User: The target is pyruvate synthase subunit PorC: MIEIRFHGRGGQGAVTAAEILAKAAFEDGKYSQAFPFFGVERRGAPVMAFTRIDTKPIEIRYQVYNPNHVIVLDDGLLDVIDVFSGLKDDGEVIINTKNEDVTKKDGVYAIDATGIALDNLGLPIVNTVMLGSFAKKSGEVTLDSIIKVIKETFSGKVGEKNAKAAKIAYDTI

The starting design is a 64-residue minibinder: MTEKERELYEESKAFADELKELAKKKGFTTSYVKQLMDFAKNANEEQLKEQLKIMEDYKEELEQ

Where does it sit?

Expert: Its second and third helices and nearby loops meet three target regions: Gly11 and Arg43, the hydrophobic Leu123 to Ile125 loop, and the stretch from Thr153 to Val158. All structures and outcomes here are computed, not measured, and may be mistaken.

User: What does Tyr32Asn/Glu50Gln do to the binder?

Expert: Tyr32, in helix 2, rests against target Val158, and Glu50, in helix 3, against target Leu123. The mutant ranks lower than the start. It has no reliable pose, and the effects of the two changes cannot be separated here.

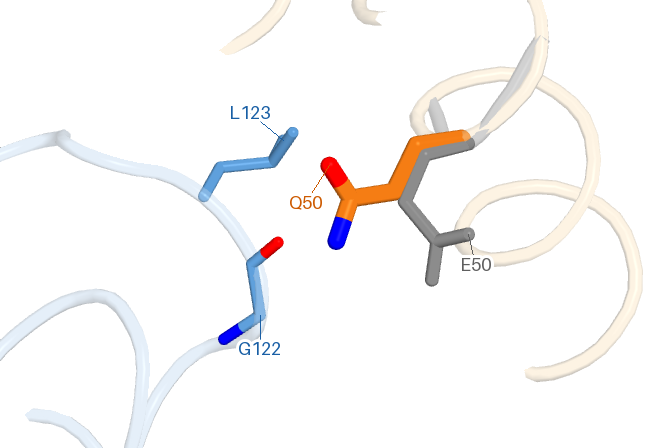
Glu50Gln overlaid on the starting pose near target Gly122 and Leu123, with the old side chain gray, the new one orange and target residues blue. Dashes in these pictures mark polar contacts in a single prediction; the text follows the consensus of the predictions, so the two can differ.

User: And Tyr32Leu/Glu50Asp?

Expert: These alter the same contacts, with target Val158 and Leu123. This pair also ranks below the start, and its placement is uncertain. Both side chains are shorter, so lost reach may contribute.

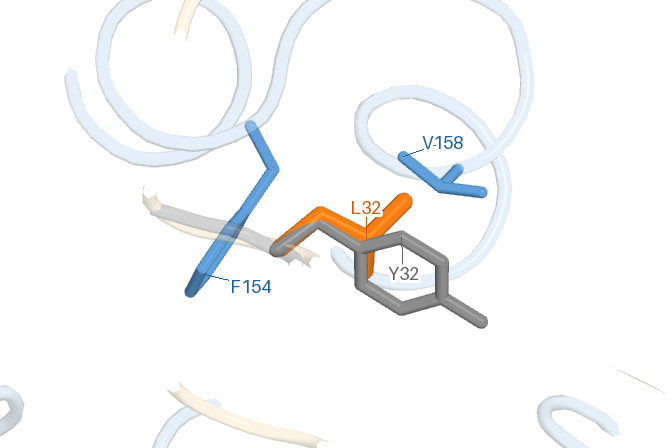
Tyr32Leu overlaid on the starting pose near target Phe154 and Val158.

User: What about Glu50Gln alone?

Expert: The glutamate beside target Leu123 becomes a neutral amide of similar size. That is predicted to be damaging. No dependable pose emerges; the charge may matter, though contact with a leucine does not explain why.

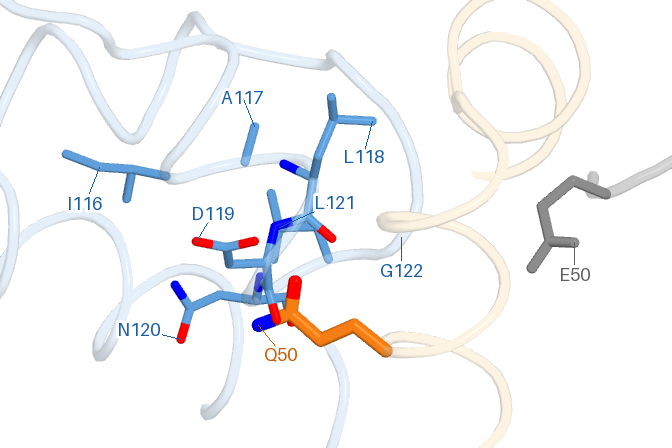
Glu50Gln overlaid on the starting pose beside target residues Ile116 through Gly122.

User: And Tyr32Asn alone?

Expert: A small amide replaces the ring lying against target Val158. The mutant ranks lower, leaving the start as the running best. It cannot be placed with confidence, but in this sequence asparagine may not make up for the ring's packing.

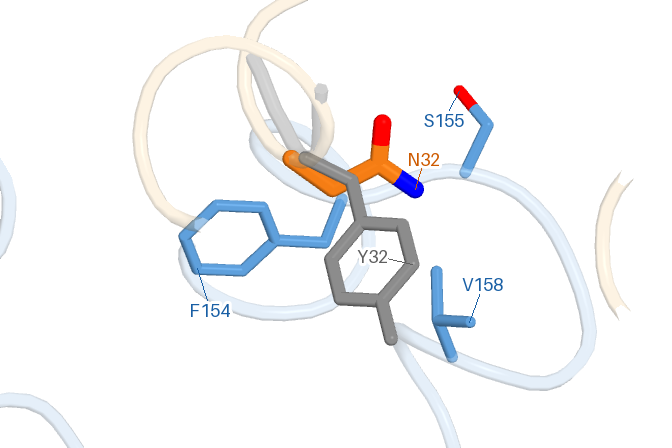
Tyr32Asn overlaid on the starting pose near target Phe154, Ser155 and Val158.

User: How does Ala43Trp fare?

Expert: Binder Ala43 lies in a loop, where its backbone hydrogen-bonds to target Arg43. Tryptophan here is predicted to be damaging. The binding geometry is unresolved, although so large a ring might crowd the loop.

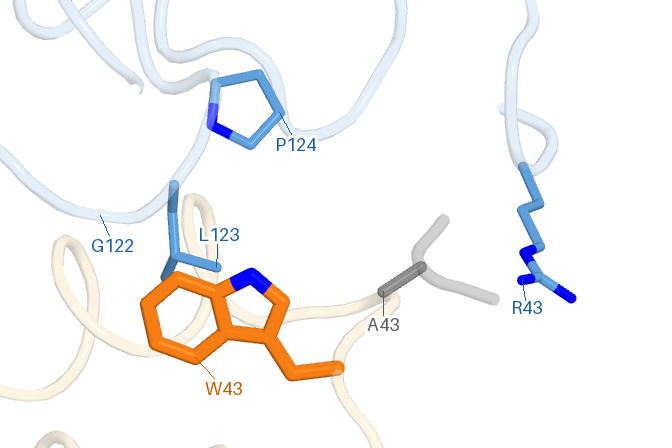
Ala43Trp overlaid on the starting pose near target Arg43, Leu123 and Pro124.

User: What happens with Phe28Glu/Tyr32Asn?

Expert: Binder loop residue Phe28 touches target Ser155, while Tyr32 touches target Val158. This mutant ranks far higher and becomes the running best, so both changes carry forward.

Glu28 hydrogen-bonds to target Ser155. Asn32 bonds to that serine's side chain and backbone while nestling against target Phe154 and Val158. Elsewhere, binder Gln35 switches its hydrogen bond from target Asn127 to Asn162, Thr29 loses its backbone bond to target Ser155, and Ile54 leaves target Gly122.

Since Tyr32Asn alone ranks lower, Glu28 makes the difference when Asn32 is present. The two plausibly form a polar partnership around the serine, but the effect of Phe28Glu alone is unknown.

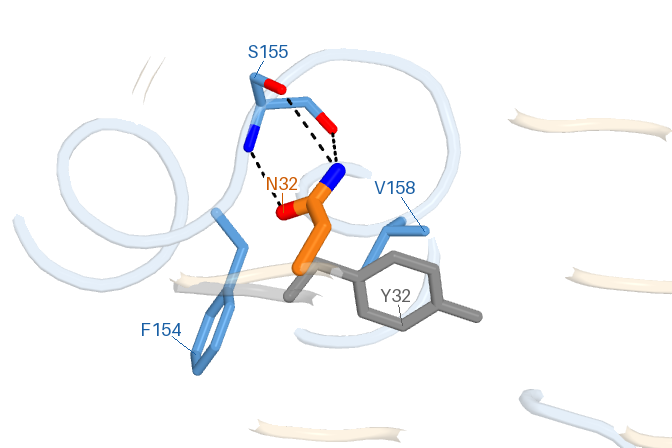
Tyr32Asn with target Phe154, Ser155 and Val158.

User: What does Asp38Trp do on that background?

Expert: Asp38, in helix 2, sits against target Gly11. The mutant ranks lower than the running best. Tryptophan keeps that contact and reaches target Gln12 and Ile125, but binder Asn42 loses its hydrogen bond to the backbone of target Gly10. The bulk may disturb neighbouring contacts more than the extra packing helps.

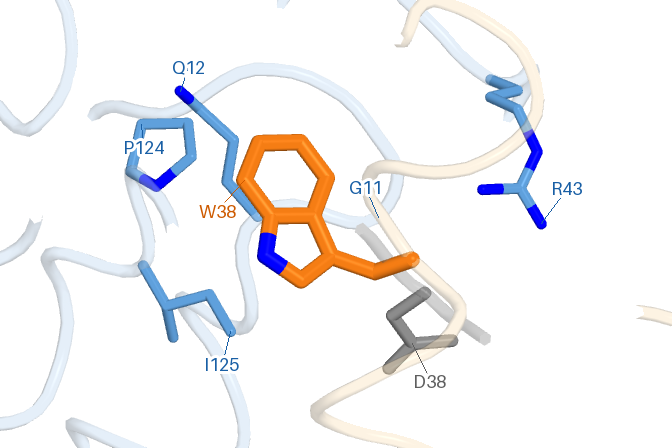
Asp38Trp with target Gly11, Gln12 and Ile125.

User: And Glu61Ile?

Expert: Glu61, in helix 3, lies against target Gly156 and Lys157 and hydrogen-bonds to the lysine's backbone. The change is predicted to be severely damaging, with no trustworthy pose. Isoleucine can neither make that bond nor complement the lysine's positive charge, which may explain the drop.

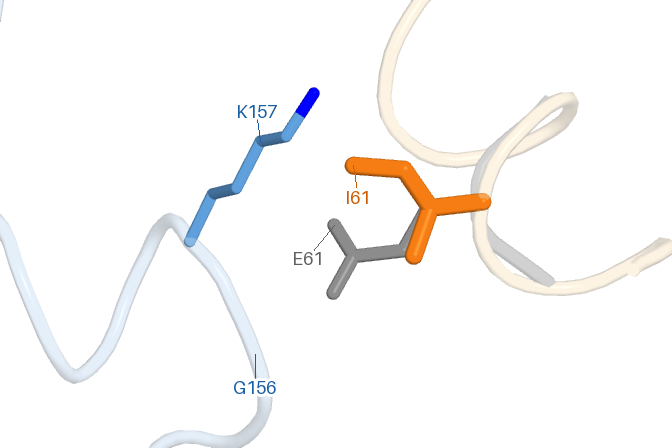
Glu61Ile overlaid on the earlier pose near target Gly156 and Lys157.

User: How about Gln35Val?

Expert: From helix 2, Gln35 contacts target Ile125 and Phe154 and hydrogen-bonds to target Asn162. With valine, the design ranks far lower and lacks a clear placement. A short, branched side chain probably cannot span those residues, and valine is also less suited to a helix.

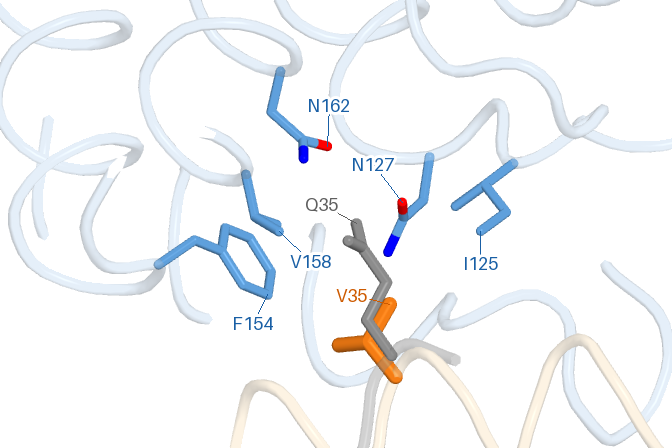
Gln35Val overlaid on the earlier pose near target Ile125, Phe154 and Asn162.

User: What about Asp38Glu?

Expert: This lengthens the side chain beside target Gly11 by one carbon and keeps its charge. It ranks lower. Glutamate touches the same glycine, so the contacts offer no explanation. Together with Asp38Trp, it suggests that a short residue fits better here.

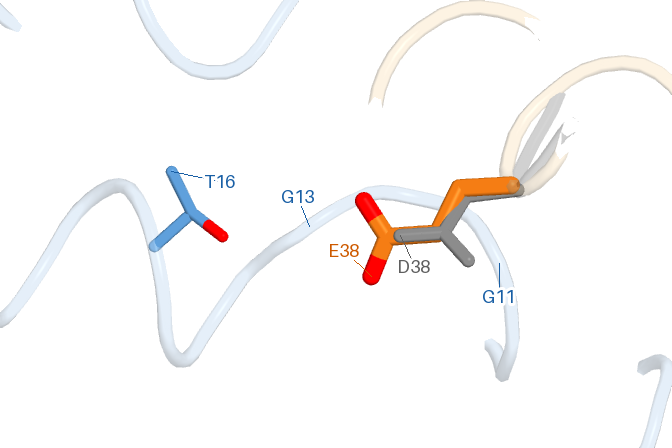
Asp38Glu with target Gly11, Gly13 and Thr16.

User: What comes of Gln35Phe/Lys41Trp?

Expert: Gln35 spans target Ile125, Phe154 and Asn162, while Lys41, late in helix 2, bonds through its backbone to target Arg43. The pair is predicted to be tolerated, ranking about level with the running best, and is not carried forward.

Phe35 loses the hydrogen bond but touches target Ile125, Phe154, Val158 and Asn162. Trp41 keeps the backbone bond and also leans on the arginine. Added packing may offset the lost bond, or one change may mask the other.

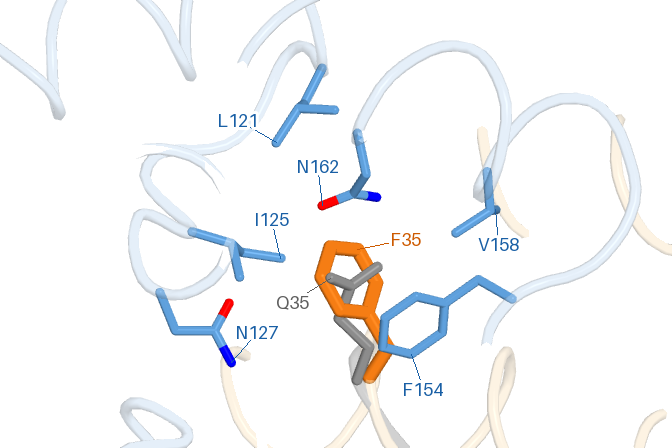
Gln35Phe with target Ile125, Phe154, Val158 and Asn162.

User: And Ser31Val?

Expert: Ser31, in helix 2, sits against target Thr153 and Phe154 and hydrogen-bonds to the threonine's backbone. Valine is predicted to be very damaging. Without a reliable pose, crowding, poorer helix formation and the missing hydroxyl all remain possible causes.

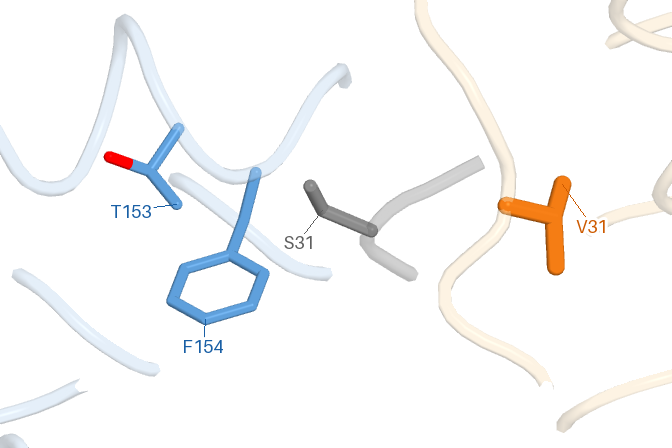
Ser31Val overlaid on the earlier pose near target Thr153 and Phe154.

User: How does Glu28Trp compare?

Expert: It replaces the loop glutamate that hydrogen-bonds to target Ser155. The mutant ranks far lower, and its position on the target is uncertain. Alongside Asn32, both phenylalanine and tryptophan do worse than glutamate, suggesting that a hydrogen-bond acceptor suits this spot better than an aromatic ring.

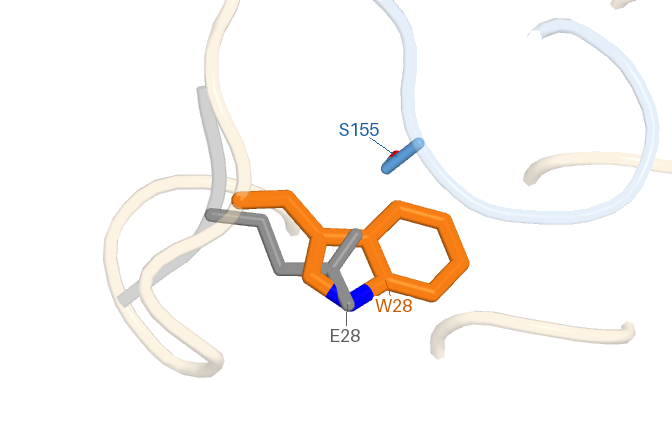
Glu28Trp overlaid on the earlier pose near target Ser155.

User: What about Ser31Ala?

Expert: This removes the hydroxyl that bonds to the backbone of target Thr153. The change is predicted to be advantageous and joins the running best. Ala31 still fits against target Thr153 and Phe154, so the hydrogen bond appears dispensable. Alanine is small and favors helices, which suggests that valine's problem is its bulk or branching.

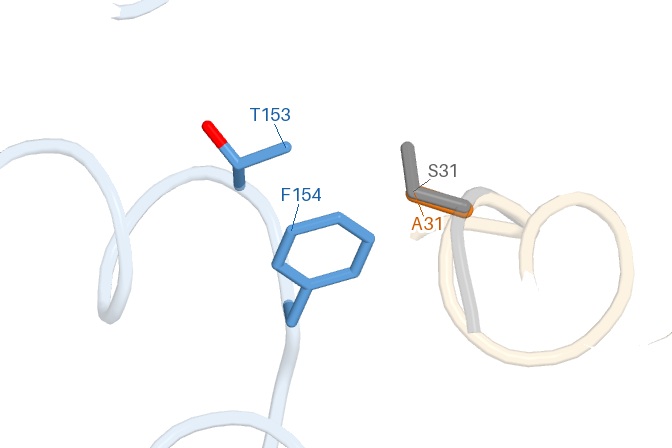
Ser31Ala with target Thr153 and Phe154.

User: And Gln51Val?

Expert: Gln51, in helix 3, lies against target Leu123. This mutant ranks far higher and takes over as the running best. Val51 touches the same leucine, so the gain probably comes from a better chemical match: a compact hydrophobic group covers it without the cost of burying a polar amide.

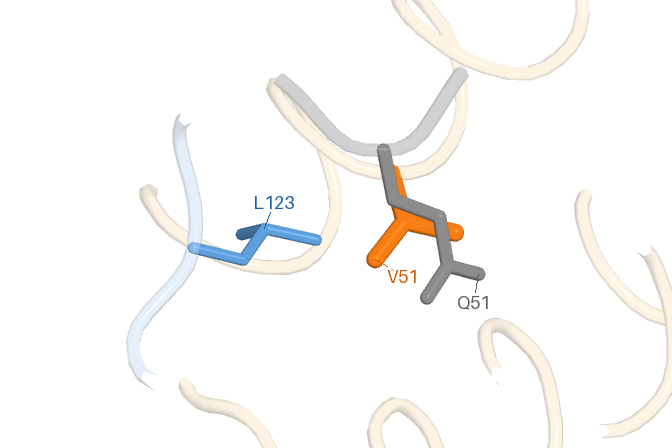
Gln51Val with target Leu123.

User: What does Thr29Lys/Phe39Leu do?

Expert: Binder loop residue Thr29 now only grazes target Thr153 and Ser155, while Phe39, in helix 2, covers target Leu123, Pro124 and Ile125. Together the changes are predicted to be strongly damaging. Lys29 finds no lasting contact, and Leu39 keeps the ring's partners. Leucine may cover them less fully, or lysine may unsettle the binder loop, but neither can be singled out.

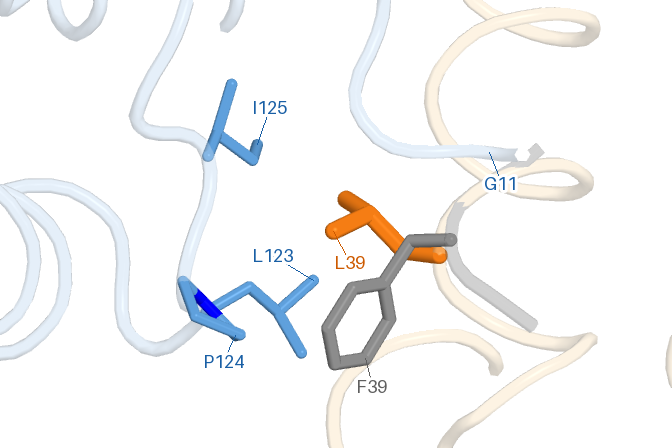
Phe39Leu with target Leu123, Pro124 and Ile125.

User: How about Lys41Pro?

Expert: In the current running best, Lys41 has no consistent contact with the target. Proline ranks higher and is carried forward. Pro41 rests against target Arg43 and hydrogen-bonds to it through the backbone. Binder Gln47 also gains contact with target Leu123, and Glu50 with target Gly122. Proline often disrupts helices, but near the end of helix 2 it may fix a useful shape, while also removing a positive charge near the arginine.

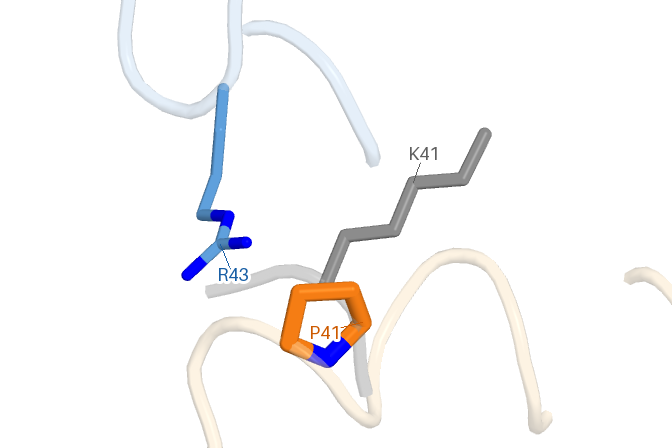
Lys41Pro with target Arg43.

User: And Asn32Arg?

Expert: Asn32 touches target Phe154 and Val158 and bonds to the side chain and backbone of target Ser155. With arginine, the design ranks far lower. Only the Val158 contact survives, probably because arginine is too long to reproduce the close polar fit.

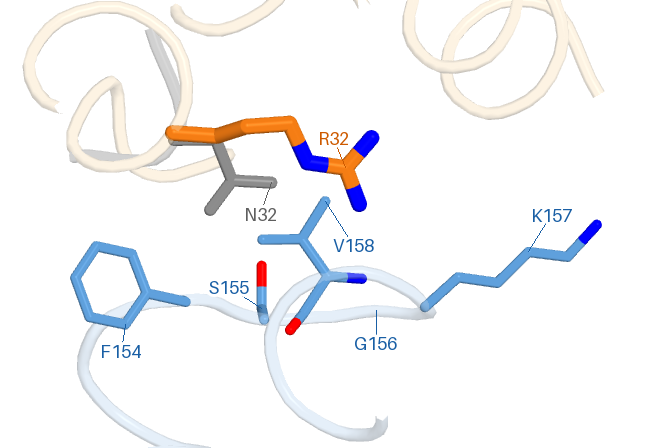
Asn32Arg with target residues Phe154 through Val158.

User: What happens with Gln35Asp/Leu36Phe?

Expert: Gln35 meets target Ile125, Phe154 and Asn162, while its helix neighbour Leu36 just brushes target Leu123. The pair is predicted to be highly damaging, and no convincing pose results. Aspartate may put a charge beside hydrophobic residues, or phenylalanine may crowd the interface; their separate effects are unknown.

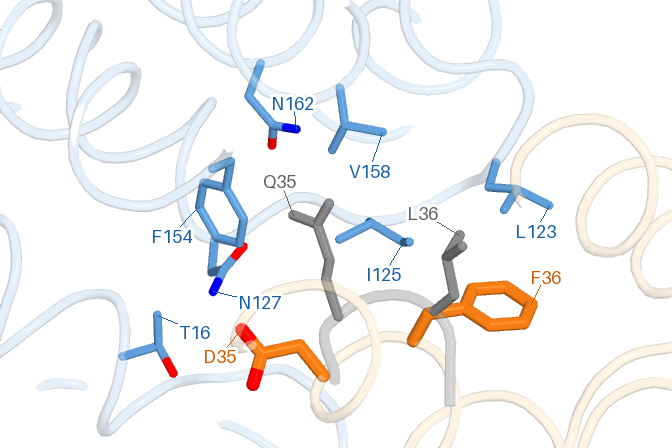
Gln35Asp/Leu36Phe overlaid on the earlier pose near target Leu123, Ile125, Phe154 and Asn162.

User: Which design is best overall?

Expert: The one carrying Phe28Glu/Ser31Ala/Tyr32Asn/Lys41Pro/Gln51Val, which ranks far higher than the start and has a confidently predicted interface. Its sequence is: MTEKERELYEESKAFADELKELAKKKGETTANVKQLMDFAPNANEEQLKEVLKIMEDYKEELEQ

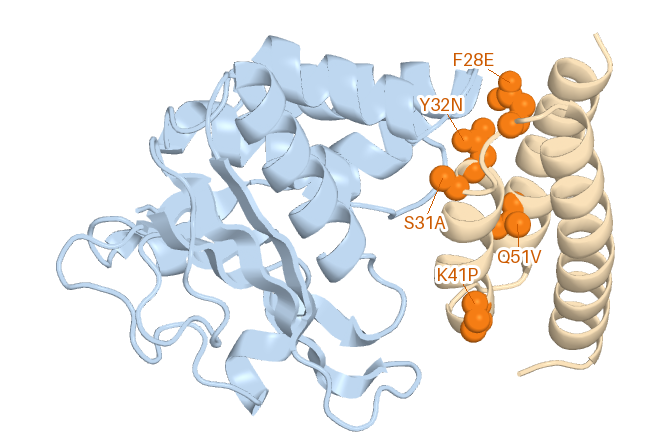
The final complex, with the target pale blue, the binder pale orange and the side chains that differ from the start as orange spheres.

User: What does this target want from a binder?

Expert: The predictions favor hydrophobic cover for the target's Leu123 to Ile125 loop, supplied by binder Phe39, Val51 and Ile54, with Gln47 and Glu50 alongside. Against target Thr153 to Val158, they favor a small Ala31, the short amide of Asn32 and an acidic Glu61. Asn32 is favored in the company of Glu28, even though that glutamate is not among the final design's contacts.

Binder position 35 appears to need enough reach to meet target Ile125, Phe154 and Asn162. Glutamine provides it, and phenylalanine is tolerated when paired with Trp41. Short Asp38 is preferred beside target Gly11, and Pro41 beside target Arg43.

On the binder, the predictions argue against tryptophan at 28, 38 or 43, valine at 31 or 35, arginine at 32, glutamate at 38, glutamine at 50 and isoleucine at 61. Thr29Lys/Phe39Leu and Gln35Asp/Leu36Phe are disfavored as pairs. Overall, they favor side chains matched in size and polarity to their patch of the target over simply adding bulk.